Q: The target is a bacterial cupin type-2 domain-containing protein: MEVIPRNPEAATEILPGVFKTPKVKTDALEVLELEIMPGAALDPHDMPCFVTFFAIEGTGTFTYGDRVVTVPAGDMVRANTGTERFWANRGTTKLRLLVVKSLGEK

The starting binder is an antibody Fv: VH: EVQLVESGGGLVQPGGSLRLSCAASGFTSSYYSSHWVRQAPGKGLEWVASIDNYDGDKSYADSVKGRFTISADTSKNTAYLQMNSLRAEDTAVYYCARDDLAYPYEDNPPDALAYWGQGTLVTVSS VL: DIQMTQSPSSLSASVGDRVTITCRASQSIYPFLAWYQQKPGKAPKLLIYSAKKLQSGVPSRFSGSRSGTDFTLTISSLQPEDFATYYCQQDLGGYTFGQGTKVEIK

Computed backbone of the complex, before any changes:
Amino acid sequence: MEVIPRNPEAATEILPGVFKTPKVKTDALEVLELEIMPGAALDPHDMPCFVTFFAIEGTGTFTYGDRVVTVPAGDMVRANTGTERFWANRGTTKLRLLVVKSLGEK
Amino acid sequence: EVQLVESGGGLVQPGGSLRLSCAASGFTSSYYSSHWVRQAPGKGLEWVASIDNYDGDKSYADSVKGRFTISADTSKNTAYLQMNSLRAEDTAVYYCARDDLAYPYEDNPPDALAYWGQGTLVTVSS
Amino acid sequence: DIQMTQSPSSLSASVGDRVTITCRASQSIYPFLAWYQQKPGKAPKLLIYSAKKLQSGVPSRFSGSRSGTDFTLTISSLQPEDFATYYCQQDLGGYTFGQGTKVEIK
């Protein structure tokens, strides 16, 4: 049994206003937090694995192919490989996401 | 079908107050944002304020901050704009507008102001 | 506030002409831009959202494009019903409109 505390001191800025904090990484699974400041976004990208996102705090805009959806805190997004996607924060408060990458699967 | 109807416009003196209402009907989305957009006679569109129903987040144009307050009563499907300390430059047709962010996410609704009311005129004059 | 500089402020054109209208954002707004049409005495009508996506019921002669912070609305073959005023709006934060472009009969 392992307890992994929230560790904001380990956050790194990967794009202007976008911060990544690692939590767990194994051969099968990677878990991290993303914090996205108001007006910030990730670049459009695809992933080589299945990714689950949970909105911890704030409301995000998730673009997935030609779909654009609003994801408020408490909602979850599950995304397959093969479709370009990105998150943006169009709100006035920070967006905090839990990100779970399923590295051994689709 | 879907409809937005503004009310509460009229003639008011500088320094006065008005409250605009925007009644919505026919919408089924769980998530949406309500907006006020104004247009002075012969001029372009100016965004005024917005409120999100899903987190209560509010935004205001710099020209109205501190004087205008947006609010909503989701049980009545109505958004409001309280306008205080009115000035001559606030004279405009005021539109309410709305997105309609469908739920569940498999729909692909327009993420923009797809729905507009007819507008209500506010005249600020001595 | 994010400023939107729209050009030209007006233009004259004939039925069948190809018309282009541009908006420049004062900062990156990603693809978060919409185009609206407004006829005298009427509320605005959404044409394009997310920079390029055509709203339902809008004719395919309308299209949108993006290059960095520059956005373009194109009408490939102007029709009599297209004489109107056109506005861009950013929706990253603060929802700012451009100044408008009036398209008139030559």

How does it sit?

A: All structures and outcomes here are computed predictions, not measurements. Numbering is sequential along each chain; binder residues carry VH or VL, and the rest are the target's.

The Fv covers several strands and adjoining loops. VH D111 and VL D91 form salt bridges with R90, while VL F32 lies against T61, F86, A88 and R90. CDR-H2 hydrogen-bonds to T59 and T92, and CDR-H3 reaches R67 and V69. This design is the first template, and each round alters the best design so far.

Q: Gain, loss or no change from VH Y54S, D57S and D111V?

A: A predicted loss. The serines only graze T59 and T92, giving up ring packing and hydrogen bonds respectively. Valine cannot keep the salt bridge to R90. Any of these could contribute.

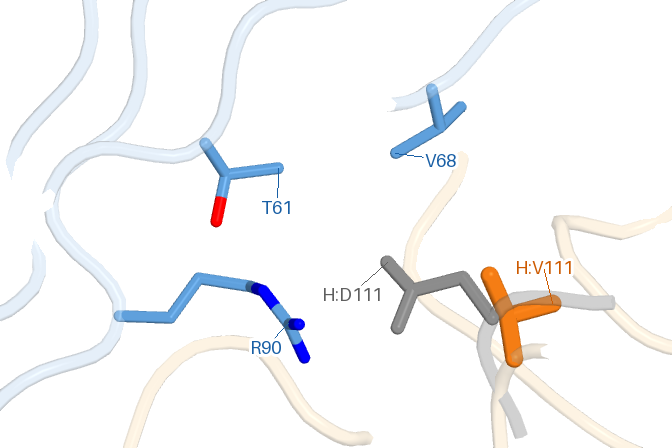
VH D111V near target T61, V68 and R90, with the old side chain gray, the new orange and target residues blue. In every panel, a dashed line is a polar contact in that particular model; the text goes by what most predictions agree on, which may be fewer bonds.

Q: Do VH Y54S and VL Y30K impair binding?

A: Yes, predicted binding is severely impaired. The tyrosines rested on T59 and A41, and the variant has no reliable placement. Losing both rings may remove too much packing surface.

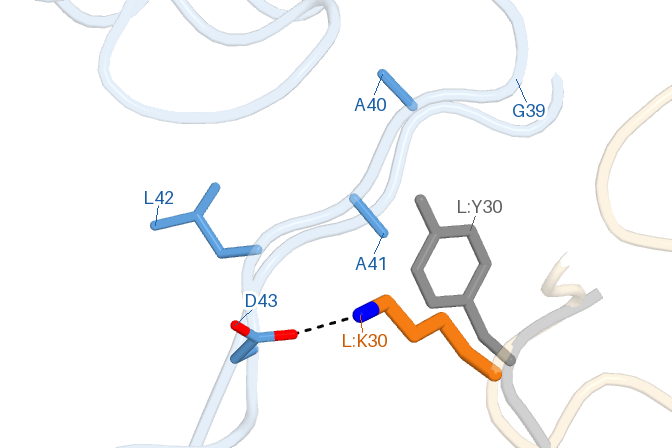
VL Y30K beside target G39, A41 and D43.

Q: Do VH L101I, VH Y103F and VL Y30G improve affinity?

A: No, predicted affinity drops sharply, with no dependable pose. The VH residues only brushed T70 and D75, though phenylalanine lacks a hydroxyl to offer that aspartate. Glycine leaves no side chain to cover A41.

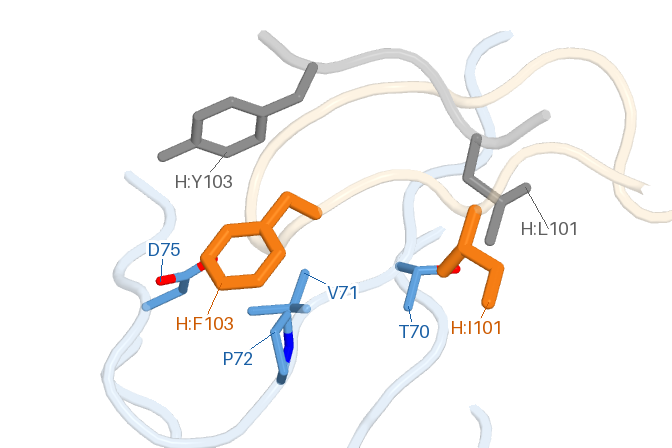
VH L101I and Y103F overlaid on the template's pose, near target T70, P72 and D75.

Q: Do VH D55E and Y105R leave binding unchanged?

A: No, modelled binding falls steeply and the pose is uncertain. Lengthening VH D55 may spoil its hydrogen bond to T59, while arginine puts a charge where tyrosine met nonpolar V69.

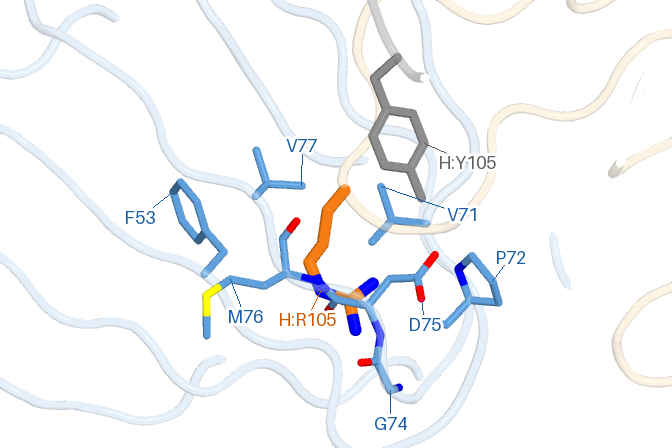
VH Y105R overlaid on the template's pose, near target V71, P72 and D75.

Q: Can the variant with VH Y31L and VL F32T out-bind the template?

A: No, it is predicted to fall far short, without settling into place. VH Y31 leaned on P72, and threonine is probably too small to span the patch VL F32 covered.

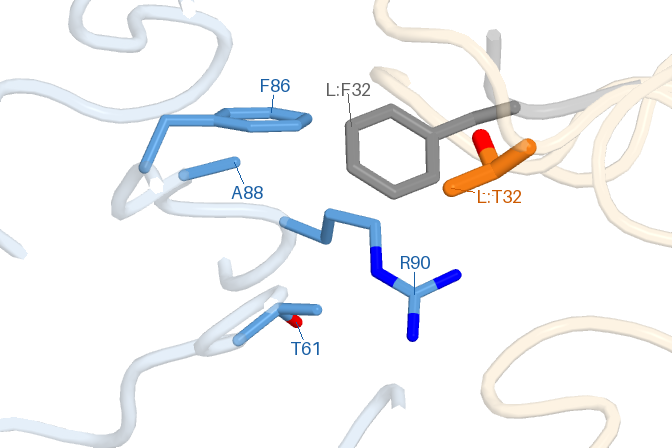
VL F32T overlaid on the template's pose, against target T61, F86, A88 and R90.

Q: If the template acquires VH S59R, VH L101N and VL D91E, which way does binding move?

A: Far downward, the prediction suggests, with no trustworthy pose. The original VH residues only skimmed T92 and T70. VL D91 held R90 by both backbone and side chain, and longer glutamate may misplace the charge.

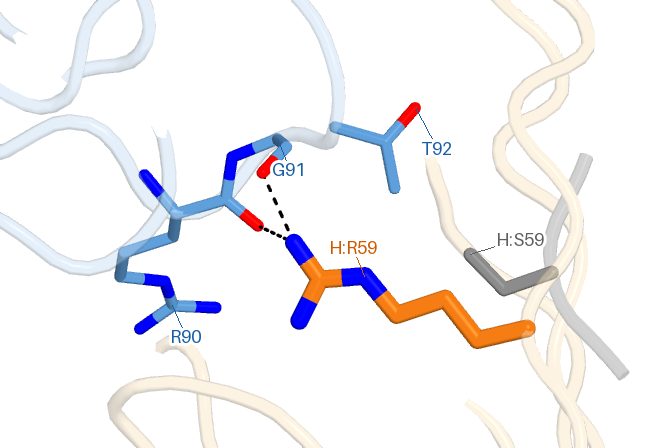
VH S59R near target R90, G91 and T92.

Q: Gain, loss or no change from VL P31S and L92A?

A: A large predicted loss, with the placement unresolved. Proline sat against F86 and leucine against G39. Both replacements offer less nonpolar surface, and serine may also loosen CDR-L1.

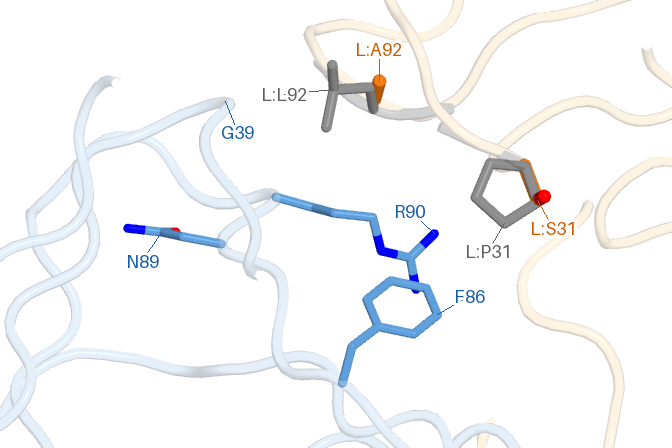
VL P31S and L92A overlaid on the template's pose, near target G39 and F86.

Q: Do VL Y30H and F32H impair binding?

A: Yes, heavily in the prediction, and no convincing pose emerges. Histidine keeps a ring, but a smaller, more polar one, perhaps ill suited to A41 and the patch around F86.

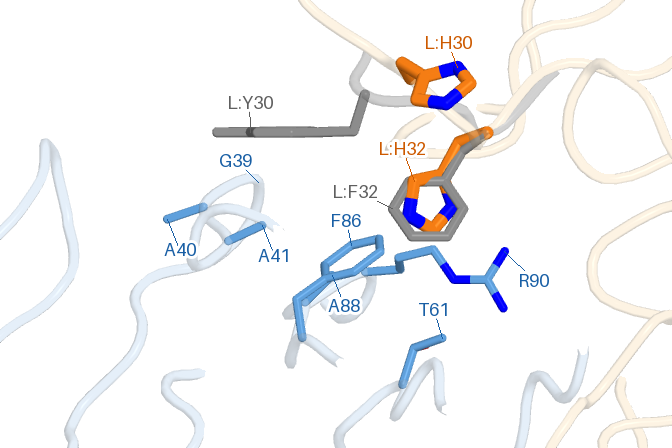
VL Y30H and F32H overlaid on the template's pose, near target A41, F86 and A88.

Q: Do VL Y30K and F32Q improve affinity?

A: No, expected affinity plunges, again without a reliable pose. Flexible polar chains probably replace the flat rings poorly over A41, F86 and A88.

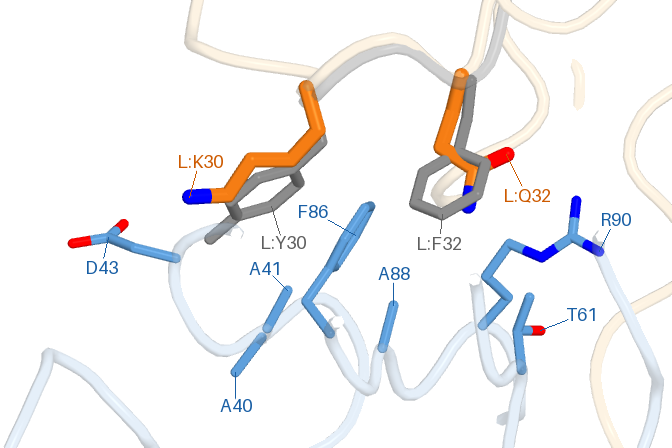
VL Y30K and F32Q overlaid on the template's pose, near target A41, F86 and R90.

Q: Do VH D52R and Y105N leave binding unchanged?

A: No, predicted binding goes up, and this becomes the template. VH D52 had no stable contact, whereas arginine lightly reaches T59, R90 and G91. Asparagine trades packing on V69 for a faint touch on R67, and VH D57 now also lies against G91. CDR-H2 may seat better, but neither change can be credited alone.

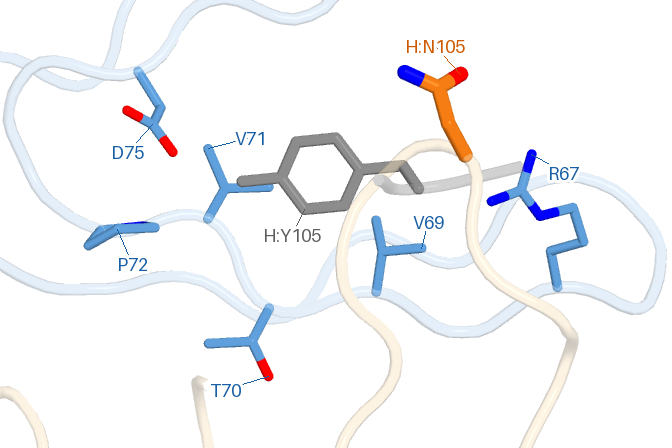
VH Y105N near target R67, V69 and T70.

Q: Can the variant with VH Y54T, VH N105F and VL S50T out-bind the template?

A: No, it roughly ties in the prediction, so the template stays. VH T54 swaps packing on T59 and T70 for a hydrogen bond to T59 and contact with P72. VH F105 finds no lasting partner, and VL T50 still just grazes V68. The hydrogen bond to D75 passes from VH Y103 to VH Y31. These trades may cancel.

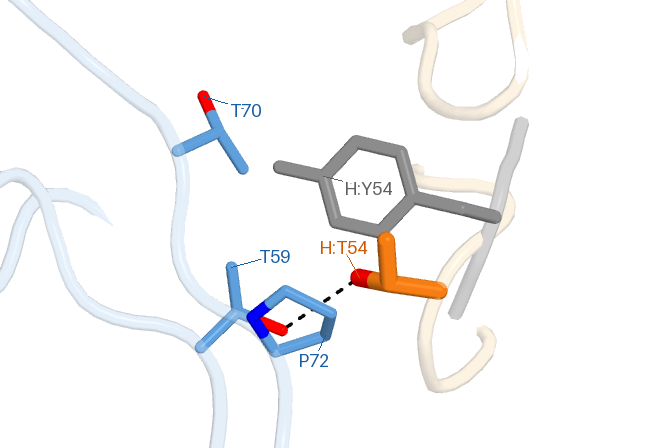
VH Y54T beside target T59, T70 and P72.

Q: If the template acquires VL Y30L and F32L, which way does binding move?

A: Steeply downward, by prediction. VL L30 keeps A41 and adds D43 and F86, but VL L32 retains only F86, losing T61, A88 and R90. VL K53 also stops packing against D66. Hydrophobicity alone seems insufficient here.

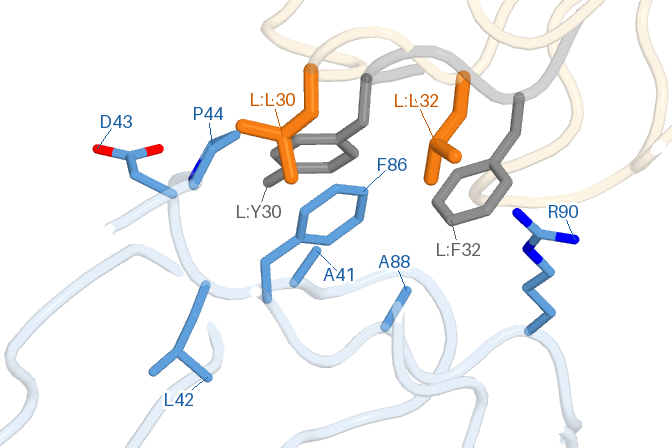
VL Y30L and F32L near target A41, D43, F86 and R90.

Q: Gain, loss or no change from VL D91N and L92I?

A: A large predicted loss. VL N91 keeps the backbone hydrogen bond to R90 but, being neutral, forfeits the salt bridge. Isoleucine packs against R90 instead of G39. The missing charge is a plausible cause, though not isolated.

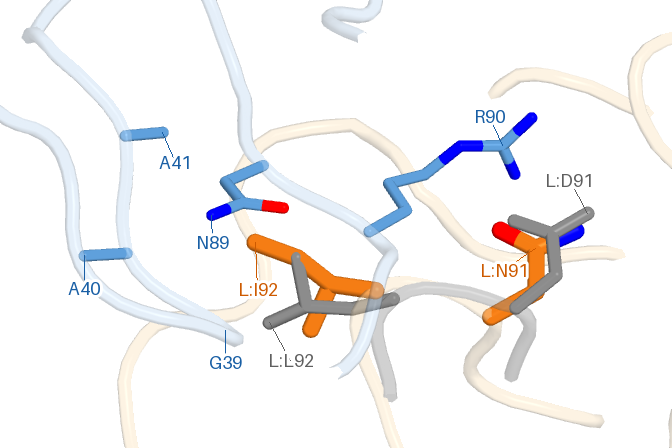
VL D91N and L92I near target G39 and R90.

Q: Do VH D111I and VL Y30W impair binding?

A: Yes, predicted binding is badly impaired. Isoleucine preserves the template's contact with V68, but a backbone hydrogen bond replaces the salt bridge to R90. Bulkier tryptophan leaves A41 and merely brushes P44 and F86.

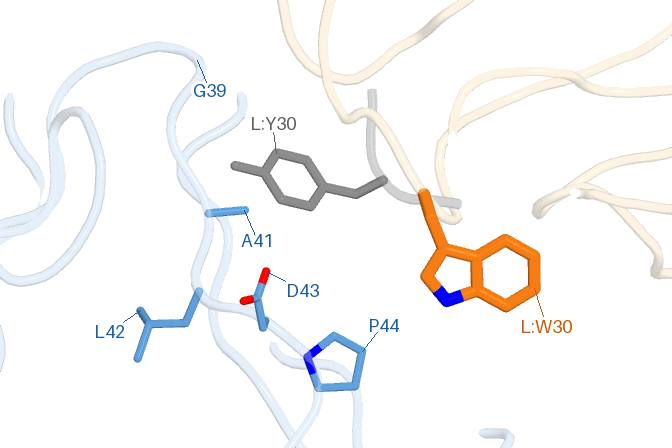
VL Y30W near target A41, D43 and P44.

Q: Do VH L101A, VH D111E and VL F32W improve affinity?

A: No, computed affinity drops greatly and the placement is uncertain. VH L101 only grazed T70. The other changes keep charge and aromatic character but enlarge side chains that meet R90, possibly crowding it.

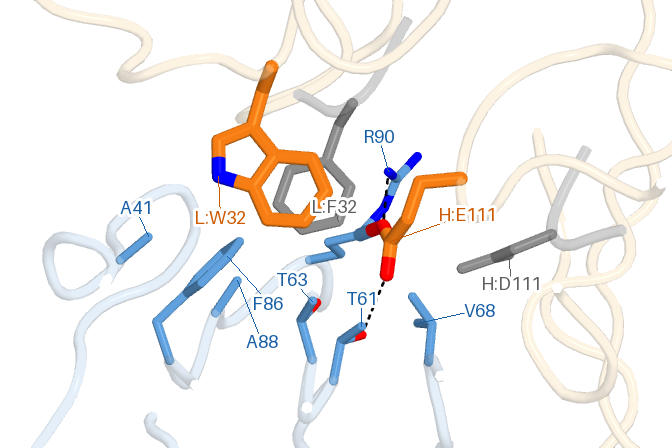
VH D111E and VL F32W around target V68, F86 and R90.

Q: Do VH S33E, Y54N and N108D leave binding unchanged?

A: No, predicted binding rises, and these changes are kept. VH D108 forms a salt bridge with R67, replacing packing there and a hydrogen bond to the D66 backbone. VH N54 exchanges packing on T59 and T70 for a hydrogen bond to T59. VH position 33 makes no stable contact either way. The new charge pair may help, but its share is unknown.

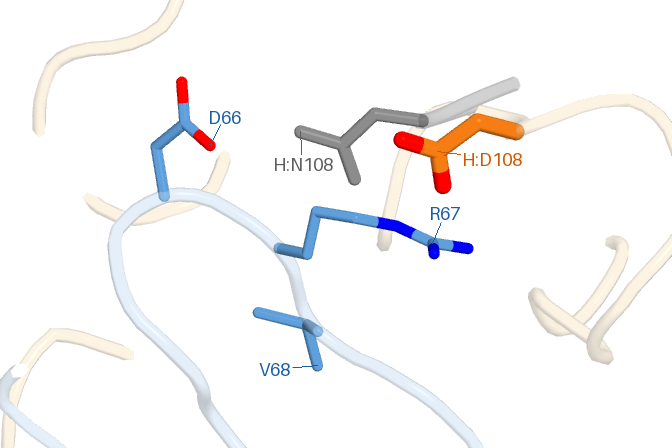
VH N108D beside target D66, R67 and V68.

Q: Which design is best overall?

A: The one carrying VH S33E, D52R, Y54N, Y105N and N108D, with VL unchanged. It is predicted to bind far better than the start, with a confidently modelled interface: VH: EVQLVESGGGLVQPGGSLRLSCAASGFTSSYYESHWVRQAPGKGLEWVASIRNNDGDKSYADSVKGRFTISADTSKNTAYLQMNSLRAEDTAVYYCARDDLAYPNEDDPPDALAYWGQGTLVTVSS VL: DIQMTQSPSSLSASVGDRVTITCRASQSIYPFLAWYQQKPGKAPKLLIYSAKKLQSGVPSRFSGSRSGTDFTLTISSLQPEDFATYYCQQDLGGYTFGQGTKVEIK

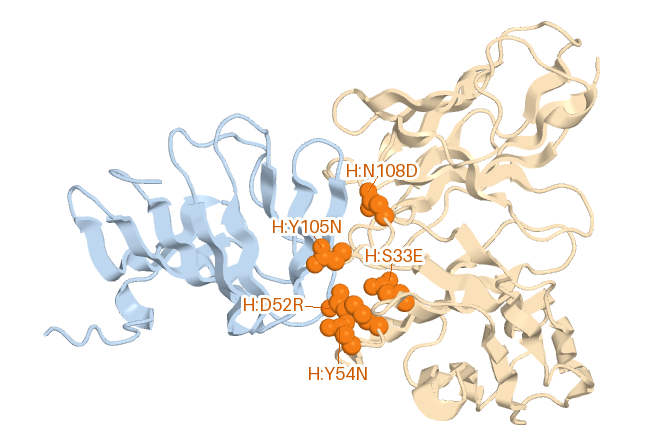
The final complex, with the target pale blue, the binder pale orange and side chains that differ from the start as orange spheres.

Q: What does this target want from a binder?

A: The predictions favor short acidic side chains facing its arginines: VH D111 and VL D91 at R90, and VH D108 at R67. They favor hydrogen-bonding groups in CDR-H2, with VH N54 and D55 at T59, VH R52 packed alongside, and VH D57 at T92.

Packing comes from VL F32 over T61, F86, A88 and R90, flanked by VL Y30 on A41, VL P31 on F86 and VL L92 on G39. VH Y31 covers P72, while VH L101 through P104 lie along V69, T70, P72 and D75. VH positions 54 and 105 can do without rings.

The predictions argue against neutralizing or lengthening the aspartates at R90, or replacing VL Y30 or F32, even with other aromatics. Because the changes always come in groups, these preferences for individual positions remain inferences.